Designing a nanobody against a glycosyl hydrolase family 32 domain

Our target is the N-terminal domain of a glycosyl hydrolase family 32 protein from an uncultured Dysgonomonas species. Enzymes of this family cut fructose-containing sugars. The binder is a nanobody, numbered sequentially along the chain shown. Every structure and every binding effect described here is computed, and none is measured.

Target sequence: MNYGKVISDRRGEGPKVFKWMNKYFMIVDNWNGLGVYSSDDMENWVRQPQNILQGGGNGPDDGTQGQHADVVVSNDRAYIFYFTHPGRVGAAAKTDTPDTRRTTIHVAELKYIKGEIVCNRDLPVYINLK

Starting binder sequence: QVQLQESGGGLVQSGGSLRLSCAASRNDIYLGVMGWYRQAPGNQRELVASILGEDITRYVDSVKGRFTISRDIAENTVYLQMNSLNPEDTAVYYCKGEYFTGEPIYAYWGKGTQVTVSS

Predicted starting complex, target first:
Amino acid sequence: MNYGKVISDRRGEGPKVFKWMNKYFMIVDNWNGLGVYSSDDMENWVRQPQNILQGGGNGPDDGTQGQHADVVVSNDRAYIFYFTHPGRVGAAAKTDTPDTRRTTIHVAELKYIKGEIVCNRDLPVYINLK
Amino acid sequence: QVQLQESGGGLVQSGGSLRLSCAASRNDIYLGVMGWYRQAPGNQRELVASILGEDITRYVDSVKGRFTISRDIAENTVYLQMNSLNPEDTAVYYCKGEYFTGEPIYAYWGKGTQVTVSS
């Protein structure tokens, strides 16, 4: 059973991969949130139409897209840890200042609904990791 | 562009072992999936083993327990340890690497290395 572990020591590089729900997943940064690929056999990959963590949520410092995510699977539940850049709004979004460099880390739970990964970042998360 | 180069093929007697290596021409592009395929004369190219990330592996049934795929992520290199070889393993072995972006997936193939197992 060589899966389900996520590499927290990978500074946003390397595999954003996990096995969950008898499927293989790859999550990639996209210009608006995160793209999701899935596969049954690690040979044929399908891009799900909806990105996750697009735009912003309603929580503190969670008002911009999610980036550089890692996923941990535990007890058949999947948790996504992601970064935001809360200061990257409006005209400042493309500048390199201390405010636009500031990052915050967040967590949400993934669900698998009708063949797609769904992430509601505004729901409370209760994590039980082994 | 990424180029993949296989090595380690050759002639070996039945029951023997070979270790294949496949190095990418760049180590600054993360190949999220790497794998080994083979093509025997008169057959289509088929998957032998694949590795997702660092340690999620999949094998075709005919090689389970005999072959082991592994990789060195820092060097962008994938390996196939082939033990207990038999003549039915004779084929050209190809390395494949896939680079996942927001869209699309880019696939890269090596040119292949011949493995010949004599009885």

The site combines strands, including target residues Val17 to Lys19, Tyr24 to Met26 and Tyr37, with loops carrying Gly14, Pro15, Asn30, Asp41 to Glu43, Trp45 and Arg47. It is partly greasy and aromatic, partly charged. In the starting model, the binder's Tyr30 and Val33 (CDR1) lie against Gly14, Pro15 and Trp45. From CDR2, Leu52 and Ile56 cover Tyr24 and its neighbors, while Arg58 hydrogen-bonds to the backbone of Asp41. From CDR3, Phe100 and Ile105 meet Tyr37 and Trp45, and the backbones of Thr101 and Gly102 bond to Tyr37 and Arg47.

1. The first design puts alanine in place of Gly102, in CDR3. The glycine's one contact is a backbone hydrogen bond to target Arg47. With this replacement, the binder is now predicted to bind the target more readily, a plain gain, and it becomes the baseline. Ala102 keeps the Arg47 bond, adds a backbone bond to target Tyr37 and rests against Asn30. Nearby, the binder's own Tyr37 and Leu47 now reach target Glu43. Probably the small methyl group adds contact without crowding.

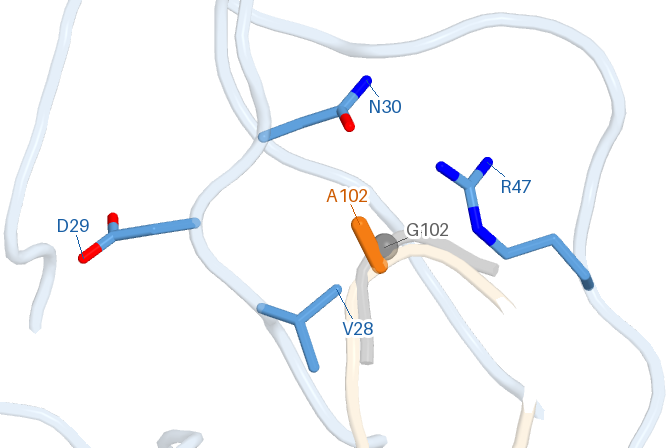
Alanine in place of Gly102, with the old side chain gray, the new one orange and target residues Val28, Asp29, Asn30 and Arg47 blue. The close-ups each come from a single predicted structure, whose polar contacts are dashed; the discussion ignores those that don't recur across predictions.

2. Next comes leucine in place of Thr57, in CDR2, where the threonine only grazes target Met42. Relative to the baseline, this replacement is predicted to make a much poorer binder of the target, so Thr57 stays. The model finds no trustworthy placement for the variant. The contacts do not explain so large a loss, since leucine next to methionine looks harmless on paper.

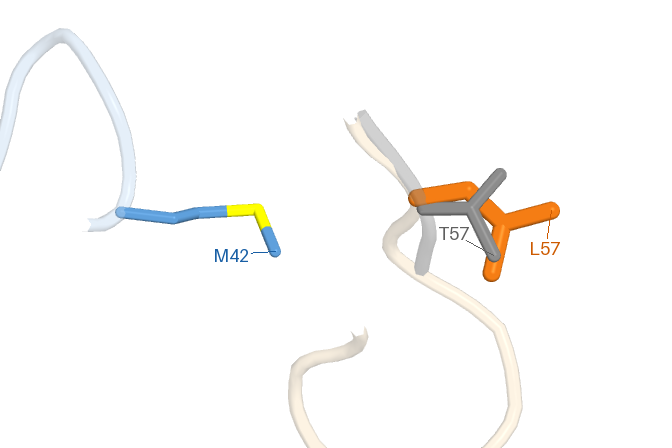
Leucine in place of Thr57, laid onto the earlier design's pose, with target Met42.

3. This design returns to CDR3, with lysine in place of Ala102. The alanine touches Asn30, and its backbone bonds to target Tyr37 and Arg47. Under this replacement, the interface is predicted to become far weaker, and the baseline keeps its alanine. No reliable pose emerges. A likely reason is charge: lysine brings a positive group close to the positive Arg47.

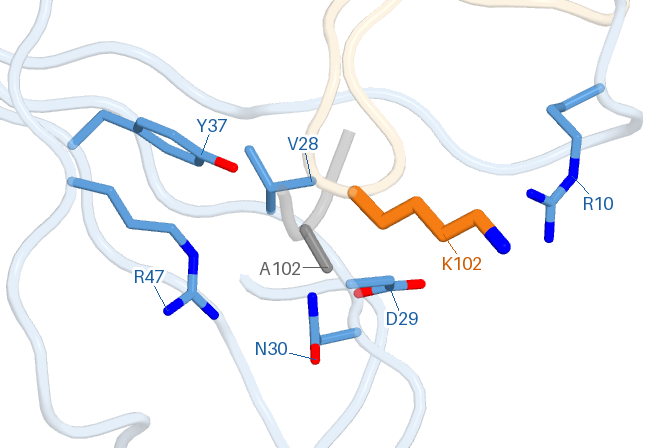
Lysine in place of Ala102, with target residues Arg10, Val28, Asp29, Asn30, Tyr37 and Arg47.

4. Now serine in place of Leu52, in CDR2. The leucine sits among target residues Val17, Tyr24, Met42 and Trp45. The replacement is evaluated for its effect on binding, and the predicted call is strongly unfavorable; the baseline stands. The model cannot place this variant with confidence. Serine is small and polar, so it presumably cannot replace the leucine's nonpolar contact.

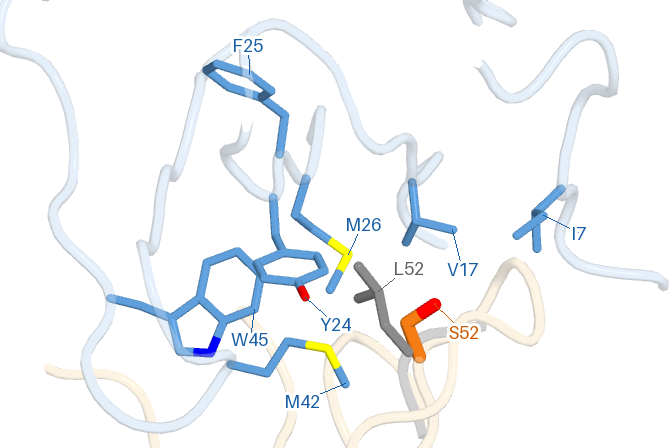
Serine in place of Leu52, laid onto the earlier design's pose, with target residues Ile7, Val17, Tyr24, Phe25, Met26, Met42 and Trp45.

5. Here we have phenylalanine in place of Asp55, also in CDR2. In the baseline, the aspartate forms a salt bridge with target Lys5. The phenylalanine variant is predicted to lose a great deal of affinity for the target, and it is set aside. Its pose is not dependable. An uncharged ring cannot form that salt bridge, which may be part of the cost.

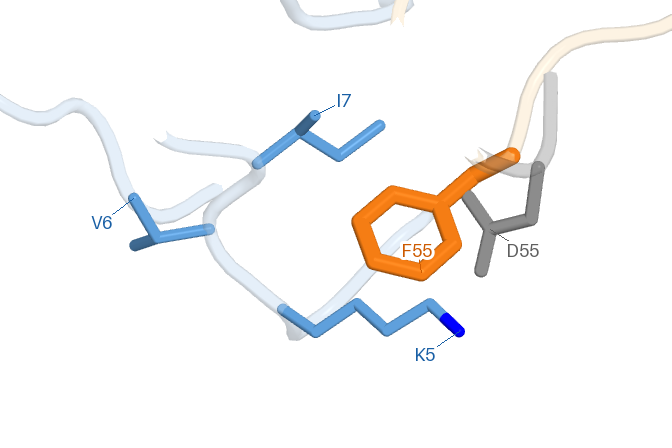
Phenylalanine in place of Asp55, laid onto the earlier design's pose, with target residues Lys5, Val6 and Ile7.

6. Two replacements come together: glutamine in place of Ile29, in CDR1, and phenylalanine in place of Thr101, in CDR3. Ile29 grazes target Arg11, while the backbone of Thr101 bonds to target Tyr37. The double variant's predicted affinity for the target is plainly decreased, and the baseline is unchanged. The binder shifts on the surface. Gln29 now meets Glu13 and Gly14, Phe101 meets Asn30 and Trp31, and the binder's Glu103 reaches Arg47. In exchange, the Thr101 backbone bond disappears, as do Ala102's contact with Asn30 and its bond to Arg47. Those losses may outweigh the gains, but the pair cannot be split.

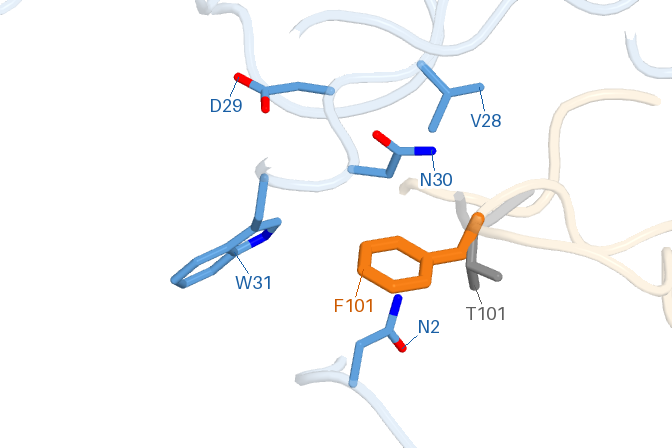
Phenylalanine in place of Thr101, with target residues Asn2, Val28, Asp29, Asn30 and Trp31.

7. Another pair: proline in place of Ile56, in CDR2, and glycine in place of Phe100, in CDR3. Ile56 lies on target Phe18 and Tyr24; Phe100 lies on Met26, Tyr37 and Trp45. Carrying both, the binder is now predicted to bind the target far less readily, so neither is kept. No credible pose results. Glycine has no side chain to fill the phenylalanine's place, a probable cost, though the proline's share is unknown.

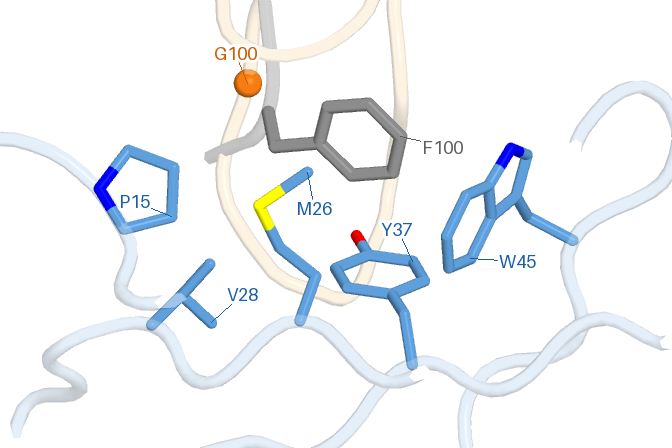
Glycine in place of Phe100, laid onto the earlier design's pose, with target residues Pro15, Met26, Val28, Tyr37 and Trp45.

8. This design has tryptophan in place of Tyr30, in CDR1, and lysine in place of Ile105, in CDR3. Tyr30 touches target residues Asp9, Gly14 and Pro15, and Ile105 touches Tyr37 and Trp45. Relative to the baseline, the pair is predicted to make a much poorer binder, and both original residues remain. The model offers no firm placement. Lysine puts a charge where a nonpolar side chain met two aromatic residues, which may hurt, but the tryptophan could matter as well.

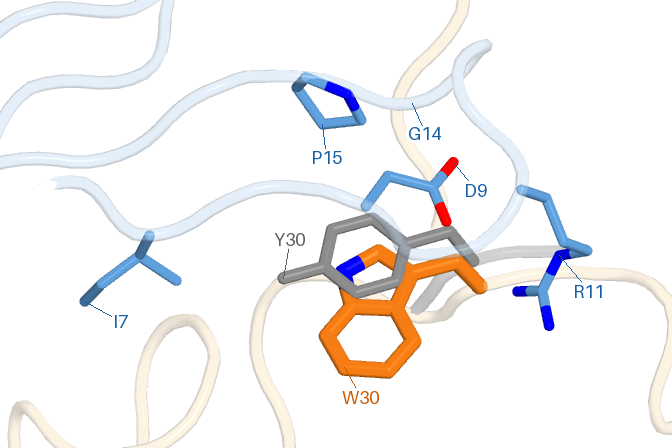
Tryptophan in place of Tyr30, laid onto the earlier design's pose, with target residues Ile7, Asp9, Arg11, Gly14 and Pro15.

9. Back to position 102, with serine in place of Ala102. The alanine, as before, touches Asn30 and makes backbone bonds to target Tyr37 and Arg47. Under this replacement, the interface is predicted to become plainly weaker, and alanine stays in the baseline. Ser102 merely skims Val28 and Asp29, and all the alanine's listed contacts are gone. The binder's Tyr37 also loses its hydrogen bond to Glu43. These losses fit the result, although the model does not show why one added hydroxyl should cause them.

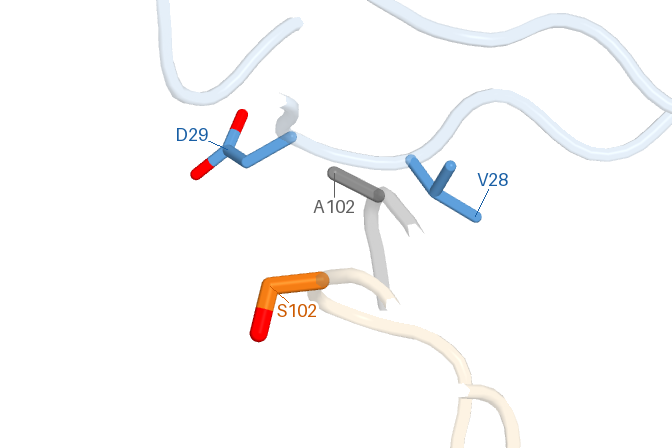
Serine in place of Ala102, with the old binder laid onto the new pose and target residues Val28 and Asp29.

10. Next, valine in place of Leu52 and tryptophan in place of Phe100. The leucine contacts target residues Val17, Tyr24, Met42 and Trp45; the phenylalanine contacts Met26, Tyr37 and Trp45. The pair is evaluated for its effect on binding, and the predicted call is strongly unfavorable, leaving the baseline as it was. No pose can be relied on. Both newcomers are nonpolar, so altered size is the likelier problem, at one position or both.

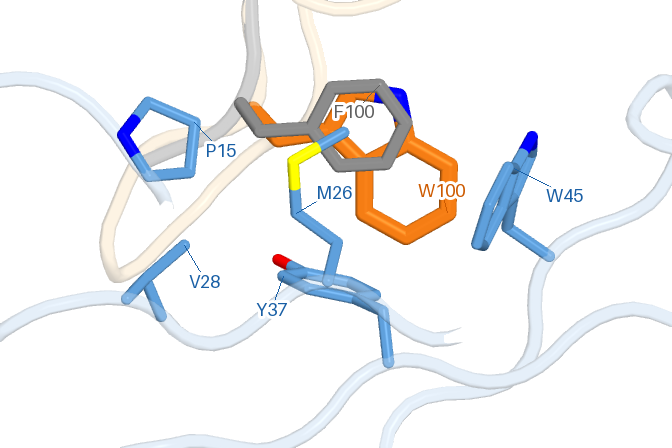
Tryptophan in place of Phe100, laid onto the earlier design's pose, with target residues Pro15, Met26, Val28, Tyr37 and Trp45.

11. Position 52 again, this time alone: histidine in place of Leu52, which fills the same spot among Val17, Tyr24, Met42 and Trp45. The histidine variant is predicted to lose much of its affinity for the target, and the baseline retains leucine. The model gives no secure pose. Histidine has a ring, but a polar one, which probably suits these mostly nonpolar neighbors poorly.

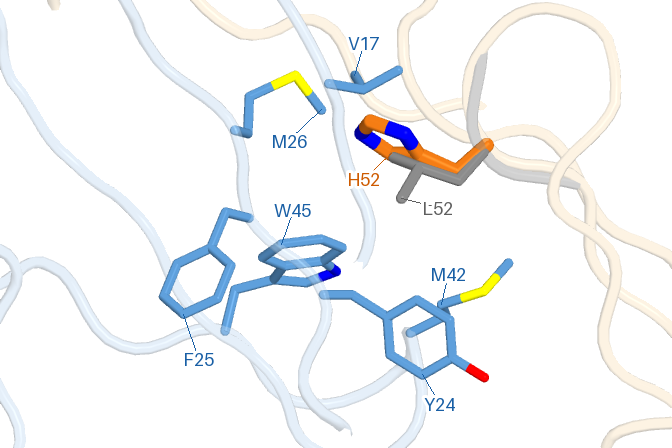
Histidine in place of Leu52, laid onto the earlier design's pose, with target residues Val17, Tyr24, Phe25, Met26, Met42 and Trp45.

12. This design pairs valine in place of Ile51 with phenylalanine in place of Leu52. Ile51 just grazes target Met42, and Leu52 has the contacts already described. The variant's predicted affinity for the target is plainly decreased, and neither replacement is carried forward. Val51 grazes Met42 just as isoleucine did. Phe52 keeps every leucine contact and adds Phe25 and Met26. The contacts therefore do not explain the loss; they show only that touching more residues need not help.

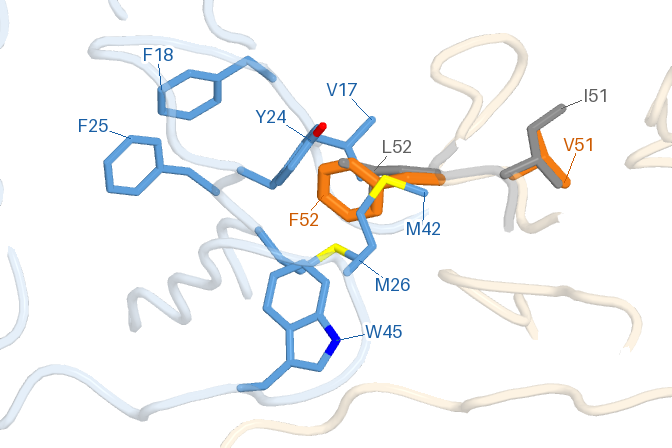
Phenylalanine in place of Leu52 and valine in place of Ile51, with target residues Val17, Phe18, Tyr24, Phe25, Met26, Met42 and Trp45.

13. Now glutamate in place of Asp28, in CDR1, and glycine in place of Asp55, in CDR2. Asp28 grazes target Arg11, and Asp55 holds its salt bridge with Lys5. With both in place, the binder is now predicted to bind the target far less readily, and the baseline keeps both aspartates. Its pose is unreliable. Glutamate preserves the negative charge while glycine removes one, so the lost salt bridge is a reasonable suspect, not an isolated cause.

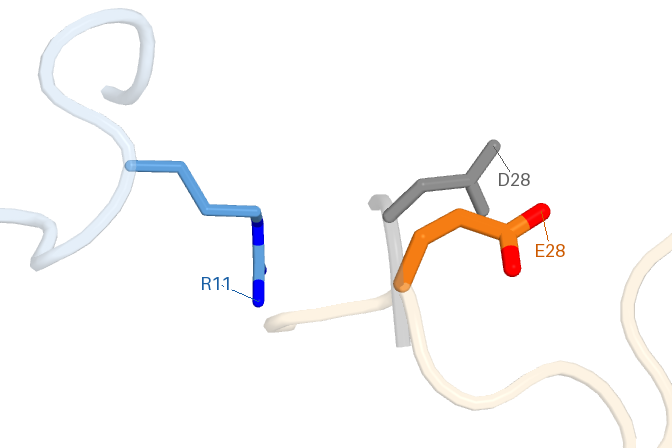
Glutamate in place of Asp28, laid onto the earlier design's pose, with target Arg11.

14. Another pair spans CDR1 and CDR3: glycine in place of Tyr30 and tyrosine in place of Phe100. Tyr30 touches target residues Asp9, Gly14 and Pro15; Phe100 touches Met26, Tyr37 and Trp45. Relative to the baseline, this is predicted to be a much poorer binder of the target, so both positions revert. The model settles on no convincing pose. Glycine gives up the whole tyrosine side chain, a plausible cost, but the change at 100 is not separated from it.

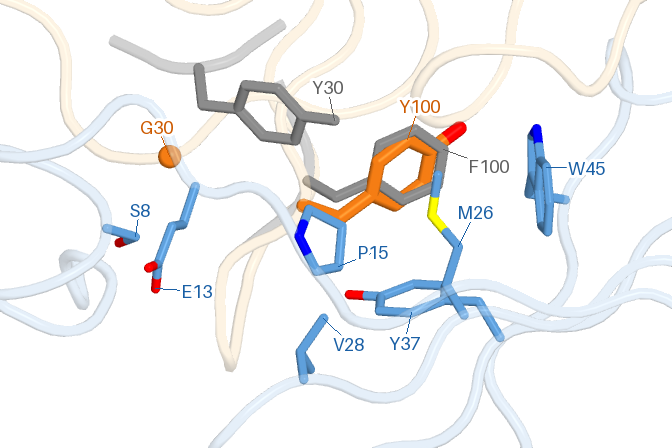
Tyrosine in place of Phe100 and glycine in place of Tyr30, with target residues Ser8, Glu13, Pro15, Met26, Val28, Tyr37 and Trp45.

15. A gentler version follows: phenylalanine in place of Tyr30, again with tyrosine in place of Phe100. The old contacts are the same as in the previous design. Under this pair, the interface is predicted to become far weaker, and the baseline does not move. Phe30 keeps only Pro15. Tyr100 keeps its predecessor's contacts, adds Pro15 and hydrogen-bonds to Trp45. Arg58 gains Tyr24, while Ile105 loses Trp45. The lost contacts may contribute, but they hardly account for a drop this large.

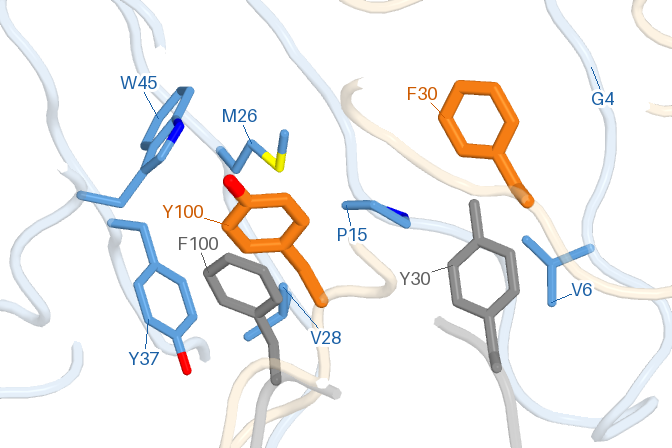
Tyrosine in place of Phe100 and phenylalanine in place of Tyr30, with target residues Gly4, Val6, Pro15, Met26, Val28, Tyr37 and Trp45.

16. This design changes two CDR3 positions: leucine in place of Glu98 and valine in place of Pro104. Glu98 grazes target Met42 and Trp45, and Pro104 grazes Tyr37. The pair is evaluated for its effect on binding, and the predicted call is favorable, by a plain margin. Both join Ala102 in the new baseline. Leu98 skims Met42, Glu43 and Trp45, and the backbone of Val104 bonds to target Tyr37. Ile56 gains Val17, while Ala102 gives up its bond to Tyr37. Nonpolar leucine plausibly suits Met42 and Trp45 better than a charged glutamate, but the two changes are not tested apart.

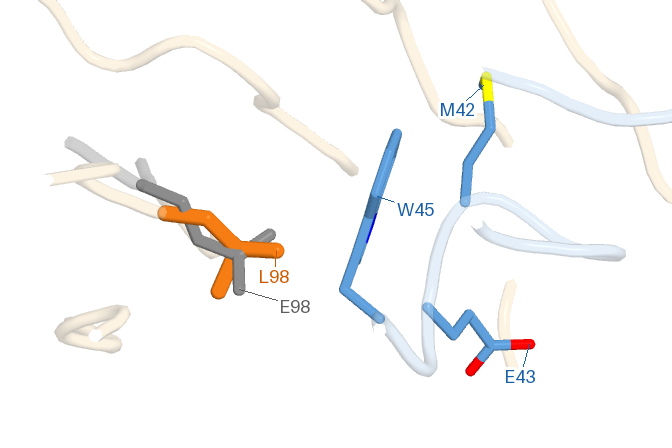
Leucine in place of Glu98, with target residues Met42, Glu43 and Trp45.

That baseline is the overall best design, carrying Leu98, Ala102 and Val104. It is predicted to bind far better than the start, with moderate confidence in its modelled interface. There, the binder's Glu103 also forms a salt bridge with Arg47 and a hydrogen bond to Asn30.

Final binder sequence: QVQLQESGGGLVQSGGSLRLSCAASRNDIYLGVMGWYRQAPGNQRELVASILGEDITRYVDSVKGRFTISRDIAENTVYLQMNSLNPEDTAVYYCKGLYFTAEVIYAYWGKGTQVTVSS

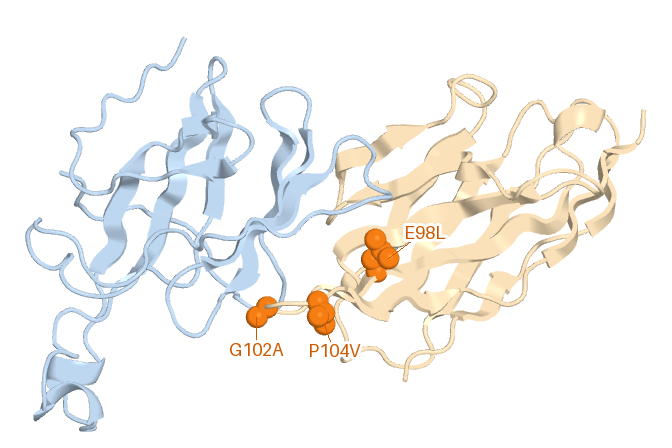
The whole final complex, with the target pale blue, the binder pale orange and the side chains that differ from the start shown as orange spheres.

What, then, does this target want from a binder? The predictions favor leucine at 52, set among Val17, Tyr24, Met42 and Trp45. Serine and histidine each fail there alone, while valine and phenylalanine fail only in company, so their verdicts are less certain. At 102 the predictions favor alanine: glycine is weaker, serine is worse, and lysine is much worse, close to Arg47.

At 55, aspartate looks worth keeping. Phenylalanine alone is costly, and glycine fails within a pair. The salt bridge with Lys5 is a tentative explanation, because it is not among the final design's listed contacts. Thr57 also looks worth keeping, for reasons the contacts do not reveal.

Phe100 and Ile105 supply nonpolar contact to Tyr37 and Trp45, Ile56 does so around Tyr24, and Tyr30 covers Gly14 and Pro15. Every change tried at these four positions fares badly, but always in a pair, so the advice to retain them is provisional. Leucine at 98 and valine at 104 are favored together. Above all, the predictions advise against putting polar or charged side chains into the nonpolar contacts, and against assuming that a larger side chain, or a longer list of contacts, means tighter binding.